# An antibody Fv against a lipocalin-like protein from Dysgonomonas

The surface this binder covers is a stretch of β-strands and adjoining loops on a lipocalin-like domain-containing protein from Dysgonomonas. Acidic and aromatic side chains fill its middle, with basic ones along one edge. Every structure and effect described here is computed, not measured, and each outcome rests on how favorable a predicted interface looks.

Target: MKHLSCVLLVVLVISCSSDNENEPEYIDNSLLWGSWYRKDTSVDSTVYIFKTDLCTSEYWETWPTTSKVDSYSWTYKLTKDNIILNDKHERPYKLAGNKLSVFENKSTWIEYTKVE

Starting binder: VH: QVQLQQSDAELVKPGASVKISCKASGYTFTDNVIHWAKQKPEQGLEWIGYILTDTGYAKYNEKFKGKATLTADKSSSTAYMQLNSLTSEDSAVYFCKRSTYSHWGQGTTLTVSS VL: DIQMTQSPASLSVSVGETVTITCRASENIYMRLAWYQQKQGKSPQLLVYAADFESDGVPSRFSGSGSGTQYSLKINSLQSEDFGSYYCQHNFGRSRTFGGGTRLEIK

Predicted complex (target, then binder):
Amino acid sequence: MKHLSCVLLVVLVISCSSDNENEPEYIDNSLLWGSWYRKDTSVDSTVYIFKTDLCTSEYWETWPTTSKVDSYSWTYKLTKDNIILNDKHERPYKLAGNKLSVFENKSTWIEYTKVE
Amino acid sequence: QVQLQQSDAELVKPGASVKISCKASGYTFTDNVIHWAKQKPEQGLEWIGYILTDTGYAKYNEKFKGKATLTADKSSSTAYMQLNSLTSEDSAVYFCKRSTYSHWGQGTTLTVSS
Amino acid sequence: DIQMTQSPASLSVSVGETVTITCRASENIYMRLAWYQQKQGKSPQLLVYAADFESDGVPSRFSGSGSGTQYSLKINSLQSEDFGSYYCQHNFGRSRTFGGGTRLEIK
């Protein structure tokens, strides 16, 4: 009954015991939903795609032909100040109108523009 | 299951050409770039180039321009690397690799011997 | 093309030690960097991508870090199966240059 539930929860206890005391306050992430674009060089671009619970980074070559050359996906959650990827990797962010800035490379704010 | 299956080892004479294949399975071939790398015995990895499998456009490390030619056949989901004018410096293991994922081919050993 | 300078070229270490391998890029690569492990006679295996994301199934003793032009792979409490060669590779722009490699040997 409850004791057997505790035994099964002891198998899961490591994840349960850390949940309540150290979790940040997650907020609604719907303002991020969609695609955000940056031209990295004259011939390359980065696109971030935010869905309800996944963030995908796509790296595109845009000359001489347009093709996606790399892609990564993470789960994400949003706090007031951070995008949290794979429940571990925090990226400070700012939203203003159609601009998303993310503090990347642990040193640099990178700005992306919403894609229609 | 994603696999990149490379062609068998080659033993060739100097001056010849060779074509190494890399057959992809377990994913949509045209969704990924295929890279090629060279590794001489007890040496590091050198990037040769990549091919955009959807368009056939290839980009080369300057060191390998004229030495290597990259092609892709969508109908067989196979990438190819041709190496021309072979010398003993071309003796190495050659790998193909997906750019989006870490799946590497098993390697193809090329021995150029007089 | 972007040059990658990897150090050290080799290390002799004992099981249980902590190892740090570094790569420096000639210009900002925006954390577009991978680390590979290669055992003798085998294909390379991905350890870390995007500078600090561990690939699935990689032991927790491996961690990547860095930004800009400076990147590191750290192996805590080295195990006997960790000996082999390690390579960084950037994937920014139109080249995909490997670092020179680090051979990790048992002392």
């Amino acid at each position: 009954m409850k004791h057997l539930s505790c035994v099964l929860l002891v198998v899961l206890v490591i994840s349960c015991s850390s949940d309540n005391e150290n979790e940040p306050e997650y907020i609604d992430n719907s303002l991020l939903w969609g695609s955000w674009y940056r031209k990295d060089t004259s011939v390359d671009s980065t696109v971030y795609i935010f869905k309800t619970d996944l963030c995908t980074s796509e790296y595109w070559e845009t000359w001489p032909t347009t093709s996606k050359v790399d892609s990564y996906s993470w789960t994400y959650k949003l706090t007031k100040d951070n995008i949290i990827l794979n429940d571990k990797h925090e990226r400070p962010y700012k939203l203003a109108g159609n601009k998303l800035s993310v503090f990347e490379n642990k040193s640099t704010w990178i700005e992306y523009t919403k894609v229609e | 299951q994603v696999q990149l299956q490379q062609s068998d080892a080659e033993l060739v004479k100097p001056g010849a050409s060779v074509k190494i294949s890399c057959k992809a399975s377990g994913y949509t071939f045209t969704d990924n770039v295929i890279h090629w790398a060279k590794q001489k015995p007890e040496q590091g990895l050198e990037w040769i180039g990549y091919i955009l499998t959807d368009t056939g456009y290839a980009k080369y490390n300057e060191k390998f321009k004229g030495k290597a030619t990259l092609t892709a056949d969508k109908s067989s989901s196979t990438a190819y690397m041709q190496l021309n004018s072979l010398t003993s410096e071309d003796s190495a293991v050659y790998f193909c690799k997906r750019s989006t994922y870490s799946h590497w081919g098993q390697g193809t050993t090329l021995t150029v011997s007089s | 093309d972007i040059q990658m300078t990897q150090s050290p070229a080799s290390l002799s270490v004992s099981v249980g030690e902590t190892v740090t391998i570094t790569c420096r890029a000639s210009e900002n690569i925006y954390m577009r960097l991978a680390w590979y492990q290669q055992k003798q006679g085998k294909s390379p295996q991905l350890l870390v991508y995007a500078a600090d994301f561990e690939s699935d199934g990689v032991p927790s003793r491996f961690s990547g870090s860095g930004s800009g032009t400076q990147y590191s792979l750290k192996i805590n409490s080295l195990q006997s199966e960790d000996f082999g060669s390690y390579y960084c590779q950037h994937n920014f722009g139109r080249s995909r240059t490997f670092g020179g490699g680090t051979r990790l040997e048992i002392k």

Binder residues carry H: for the heavy chain or L: for the light chain, and target residues have no prefix. Numbering is sequential along each chain, not by an antibody convention. Each candidate is made from, and compared with, the best design so far, called the parent.

## The light chain over the target's strands

There is reason to expect that L:N91I weakens binding. In CDR-L3, L:N91 hydrogen-bonds to D70 and Y72, whereas isoleucine has no polar side-chain group and only grazes them. Losing those bonds may contribute, and the parent stays.

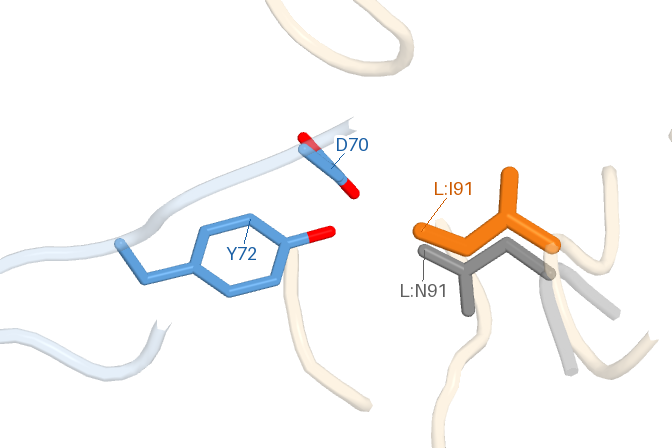
L:N91I beside D70 and Y72, with the old side chain gray, the new one orange and target residues blue. Throughout, dashed lines are the polar contacts of just the one model drawn; the text counts only contacts that most of the models share.

Applied to this binder, L:Y49P is predicted to be highly detrimental. Both residues rest against Y72 from this framework position, but with proline the L:E54 salt bridge to K88 and the L:N91 hydrogen bond to Y72 disappear. Fresh contacts with N105 and W63 do not compensate. Proline may distort the backbone leading into CDR-L2, and it is not kept.

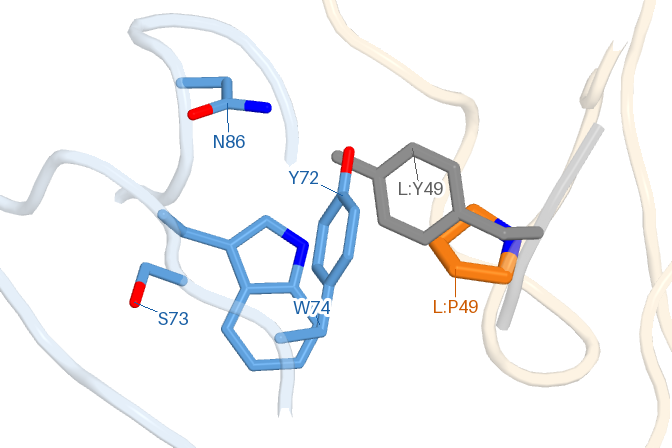
L:Y49P with Y72, S73, W74 and N86.

According to the prediction, the L:N91W variant binds about as well as the parent, which is retained. Like isoleucine, tryptophan gives up the hydrogen bonds to D70 and Y72 and scarcely reaches either. Those bonds alone therefore cannot account for the isoleucine result, and the contacts leave the difference unexplained.

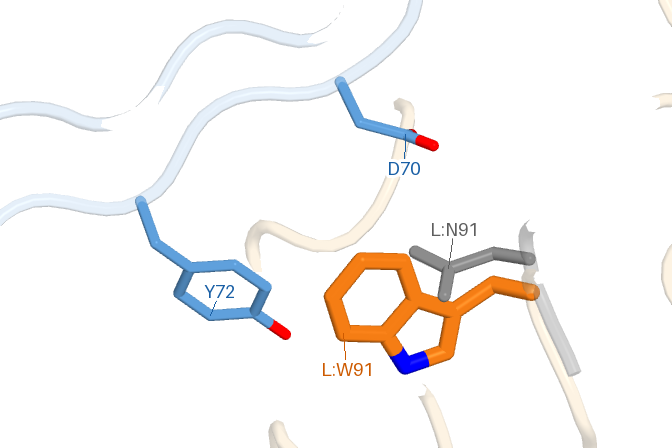
L:N91W with D70 and Y72.

Against the target, the L:R96K variant is predicted to outperform the parent. This CDR-L3 position stays positive but switches its salt bridge from D70 to E61. H:K59 also pairs with E61, H:Y101 hydrogen-bonds to the S73 backbone and L:M31 meets E104, while L:N91 loses its bond to Y72. Better charge pairing around E61 plausibly helps, and this candidate becomes the parent.

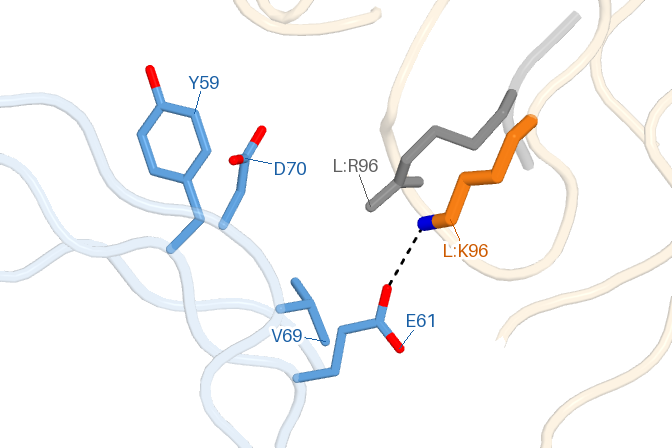
L:R96K with Y59, E61, V69 and D70.

Next comes L:R94P, which leaves predicted binding essentially unchanged. In the parent, this CDR-L3 arginine lies against W63; proline only brushes E61, and L:D52 loses contact with N105. The arginine appears dispensable in this setting, but the parent stays.

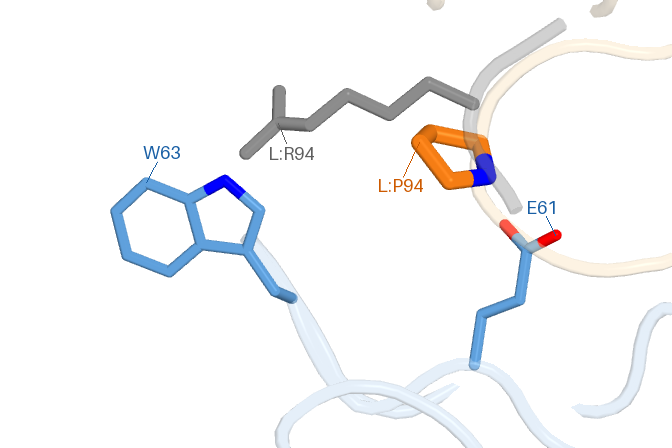
L:R94P with E61 and W63.

## Loops of both chains

There is reason to expect that H:Y101L, L:R32S and L:F53L together make binding much weaker. In the parent, H:Y101 of CDR-H3 leans on Y72 and hydrogen-bonds to the S73 backbone. L:R32 of CDR-L1 forms a salt bridge with D40, hydrogen-bonds to T46 and lies against Y59, while L:F53 of CDR-L2 nestles among W74, L85, H89 and R91. The candidate has no reliably predicted placement, so its contacts cannot be read or one substitution blamed. All three are dropped.

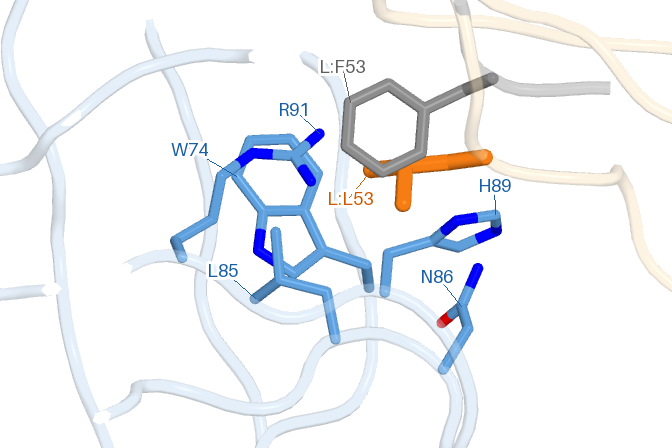
L:F53L, one of the three substitutions, with W74, L85, N86, H89 and R91.

In this binder, H:T53F is predicted to be detrimental. Neither residue at this CDR-H2 position touches the target consistently, so the effect is presumably indirect. The bonds from H:Y101 to S73 and from L:R32 to T46 are lost, although L:R32 gains a salt bridge with D70. Threonine stays.

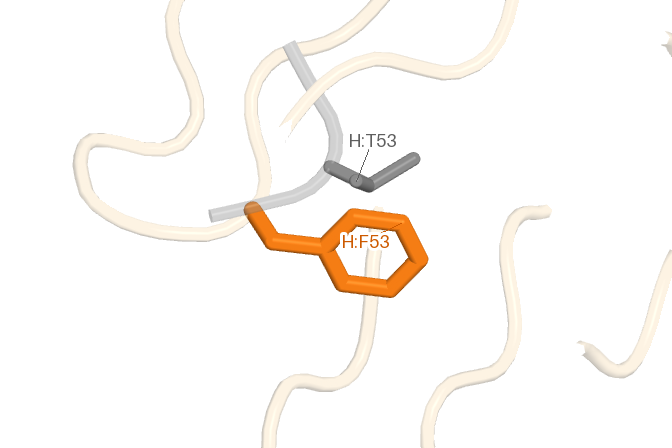
H:T53F, with no target residue near enough to draw.

According to the prediction, the variant combining H:L52N, L:F92Y and L:R94P binds better than the parent. In CDR-H2, leucine simply sits against S67, whereas asparagine hydrogen-bonds to S67 and the T66 backbone, a sensible match for a polar patch. In CDR-L3, position 92 trades packing against T41 and D44 for glancing contact with D44 and Y59, and position 94 lets go of W63.

The binder also shifts, bringing H:Y50 onto S67, L:Y30 onto N105 and L:M31 onto K106, while other light-chain contacts with E104 and N105 lapse. L:R94P was neutral alone, which points to the other two substitutions or to the combination, without isolating either. All three enter the new parent.

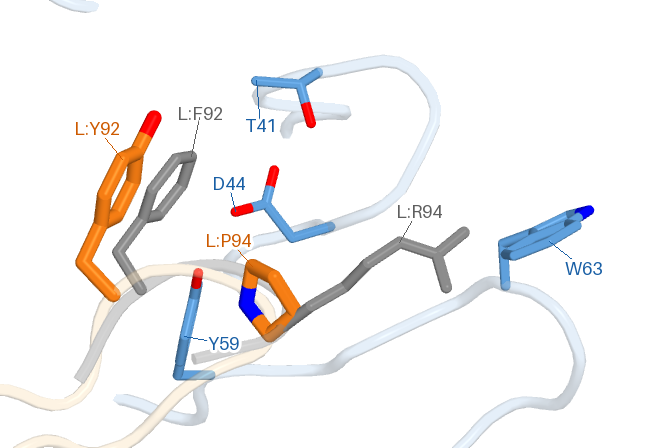
L:F92Y and L:R94P with T41, D44, Y59 and W63.

## CDR-L3 and CDR-L1 around Y59

Against the target, the L:G93I variant is expected to perform better than the parent. Glycine hardly reaches Y59 and E61, but isoleucine packs against E61, and neighboring L:Y92 now settles onto Y59. The larger side chain probably fills spare room and may steady the loop. It is carried forward.

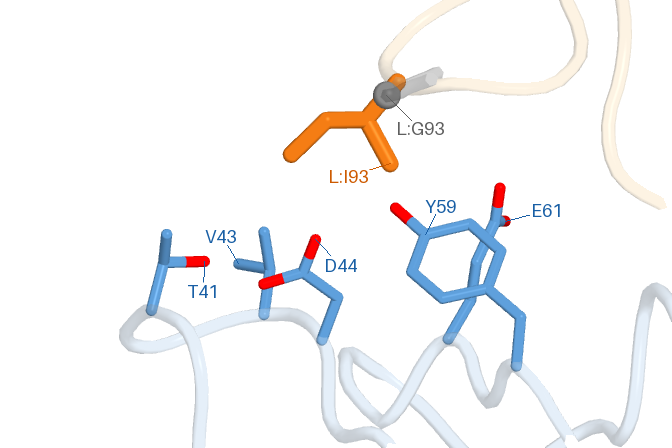
L:G93I with T41, V43, D44, Y59 and E61.

Here the substitution is L:R32Y, and predicted binding is greatly diminished. Tyrosine preserves the packing against Y59 but loses the hydrogen bond to T46. It also removes a positive charge near acidic D70. Packing alone seems insufficient at this position, and arginine stays.

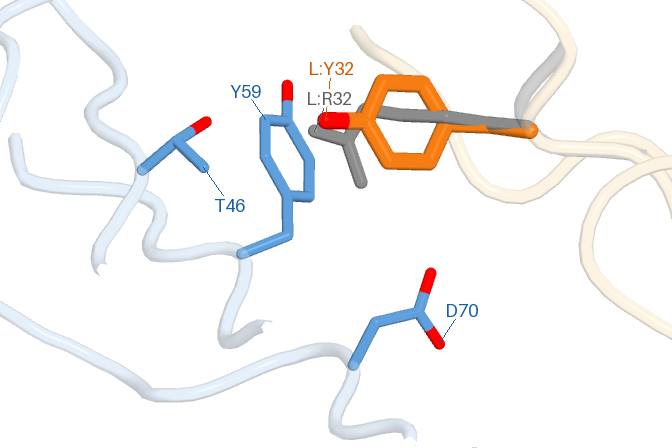
L:R32Y with T46, Y59 and D70.

There is reason to expect that L:Y92I makes binding far weaker. Tyrosine lies against Y59, while isoleucine merely skims D44. L:Y30 moves from N105 to D40 and T41, L:M31 leaves K106, and H:N52 loses its bond to the T66 backbone. An aromatic ring at position 92 may help hold the wider arrangement in place, and the parent is retained.

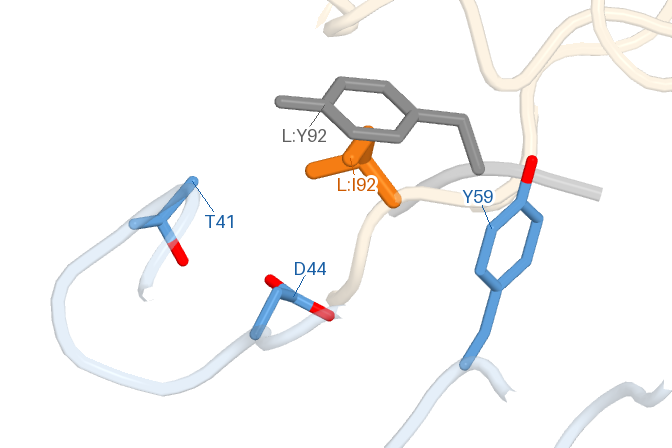
L:Y92I with T41, D44 and Y59.

## CDR-H2 and the light chain's first two loops

Applied to this binder, H:Y57A is predicted to be neutral. The CDR-H2 tyrosine covers P64 and T65 in a target loop, and alanine keeps only T65. H:K59 takes up contact with P64 and H:N52 with T65, which may offset the missing ring. The parent stays.

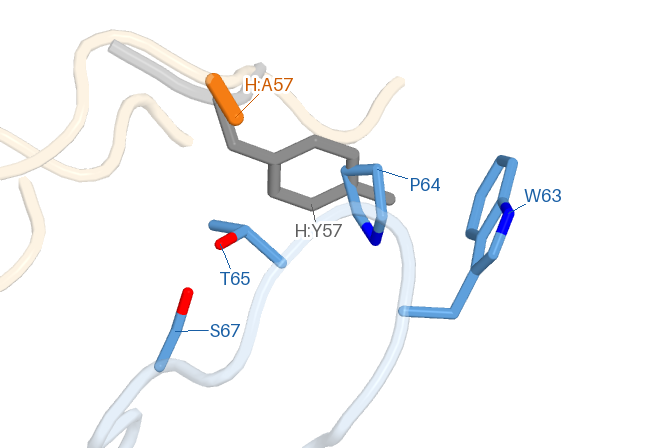
H:Y57A with W63, P64, T65 and S67.

According to the prediction, the L:F53T variant binds much worse than the parent. Phenylalanine spans W74, L85 and H89, whereas threonine reaches only W74, albeit with a hydrogen bond. L:D52 gains a salt bridge to R91, but H:Y101 leaves Y72, L:M31 leaves K106 and L:Y49 loses its bond to W74. This largely hydrophobic patch appears to need more bulk, and phenylalanine remains.

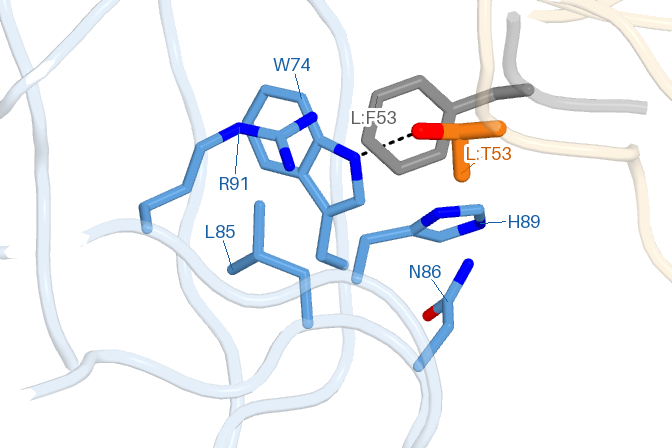
L:F53T with W74, L85, N86, H89 and R91.

Against the target, the L:D52E variant is predicted to perform on par with the parent. The longer CDR-L2 side chain keeps the salt bridge with K106, adds one with R91 and touches H89. Either acid seems to suit this basic edge, and the extra contacts bring no evident benefit. Aspartate stays.

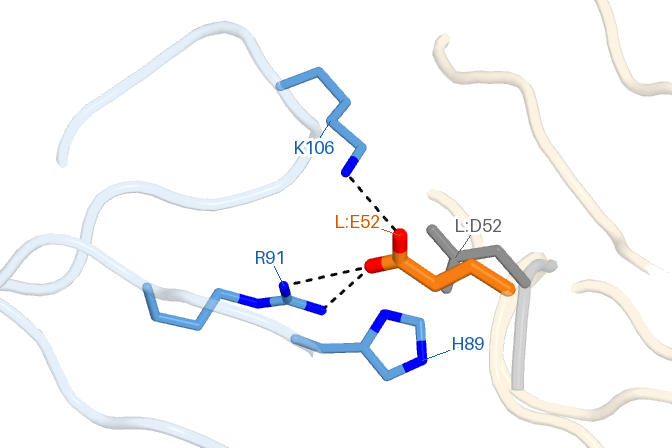
L:D52E with H89, R91 and K106.

Next comes H:Y57L, and predicted binding is essentially unaffected. Like alanine, leucine holds T65 but releases P64, with H:K59 and H:N52 again moving onto that loop. Side-chain size seems to matter little here, and the parent is unchanged.

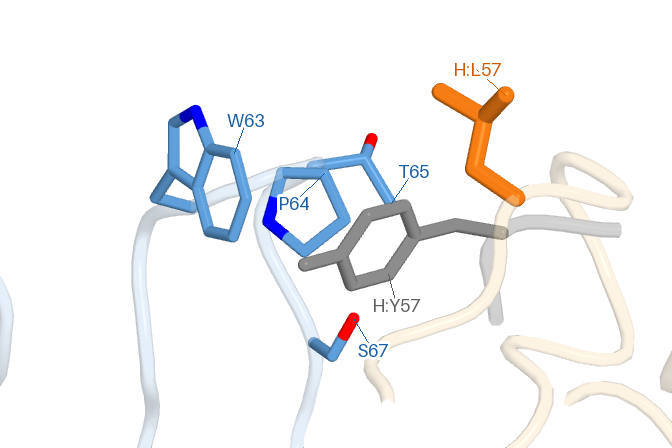
H:Y57L with W63, P64, T65 and S67.

There is reason to expect that L:R32Q weakens binding sharply. Glutamine abandons T46 and Y59 and hydrogen-bonds to N105 as the binder shifts position. H:Y50 loses S67 and V69, and H:N52 loses its T66 bond, despite new contacts from H:D54 to S67 and H:Y57 to W63. Both glutamine and tyrosine lack the positive charge and the T46 bond, suggesting that one or both features matter. The substitution is not kept.

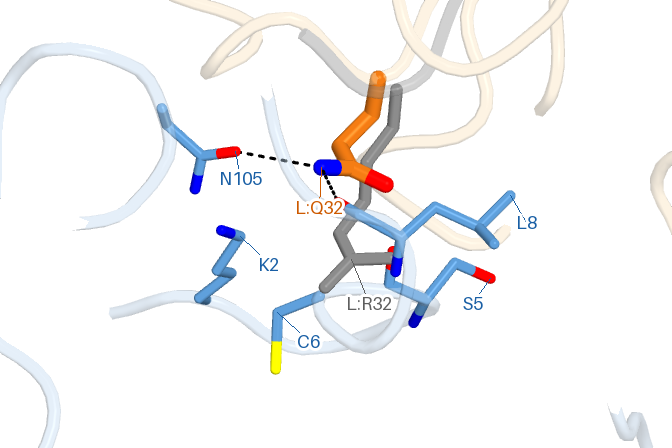
L:R32Q with K2, S5, C6, L8 and N105, the old binder being laid onto the new pose.

## The whole interface

The best design is the L:G93I candidate, which also carries L:R96K, H:L52N, L:F92Y and L:R94P. It has a confidently modelled interface and is predicted to bind far better than the starting binder.

Final binder: VH: QVQLQQSDAELVKPGASVKISCKASGYTFTDNVIHWAKQKPEQGLEWIGYINTDTGYAKYNEKFKGKATLTADKSSSTAYMQLNSLTSEDSAVYFCKRSTYSHWGQGTTLTVSS VL: DIQMTQSPASLSVSVGETVTITCRASENIYMRLAWYQQKQGKSPQLLVYAADFESDGVPSRFSGSGSGTQYSLKINSLQSEDFGSYYCQHNYIPSKTFGGGTRLEIK

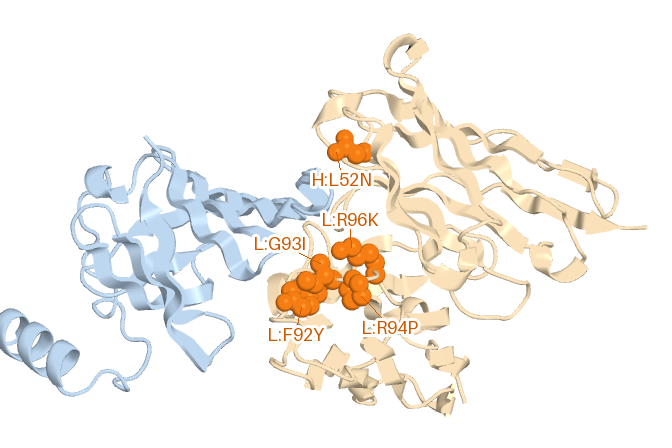
The final complex, with the target pale blue, the binder pale orange and side chains that differ from the start as orange spheres.

The predictions favor a binder anchored by arginine at L:32, reaching T46 and Y59, and by aromatic side chains at L:53, against W74, L85 and H89, and at L:92, against Y59. Tyrosine at L:49 suits Y72 and W74. Around E61, they favor lysine at L:96, joined by H:K59, and isoleucine in place of glycine at L:93. Asparagine at H:52 fits T66 and S67, although its support comes only from a combined change.

The modelled interface is tolerant at H:57, accepts either acid at L:52 and takes proline at L:94. The predictions argue against replacing L:R32 with an uncharged residue, putting smaller nonaromatic side chains at L:53 or L:92, and introducing proline at L:49, isoleucine at L:91 or phenylalanine at H:53.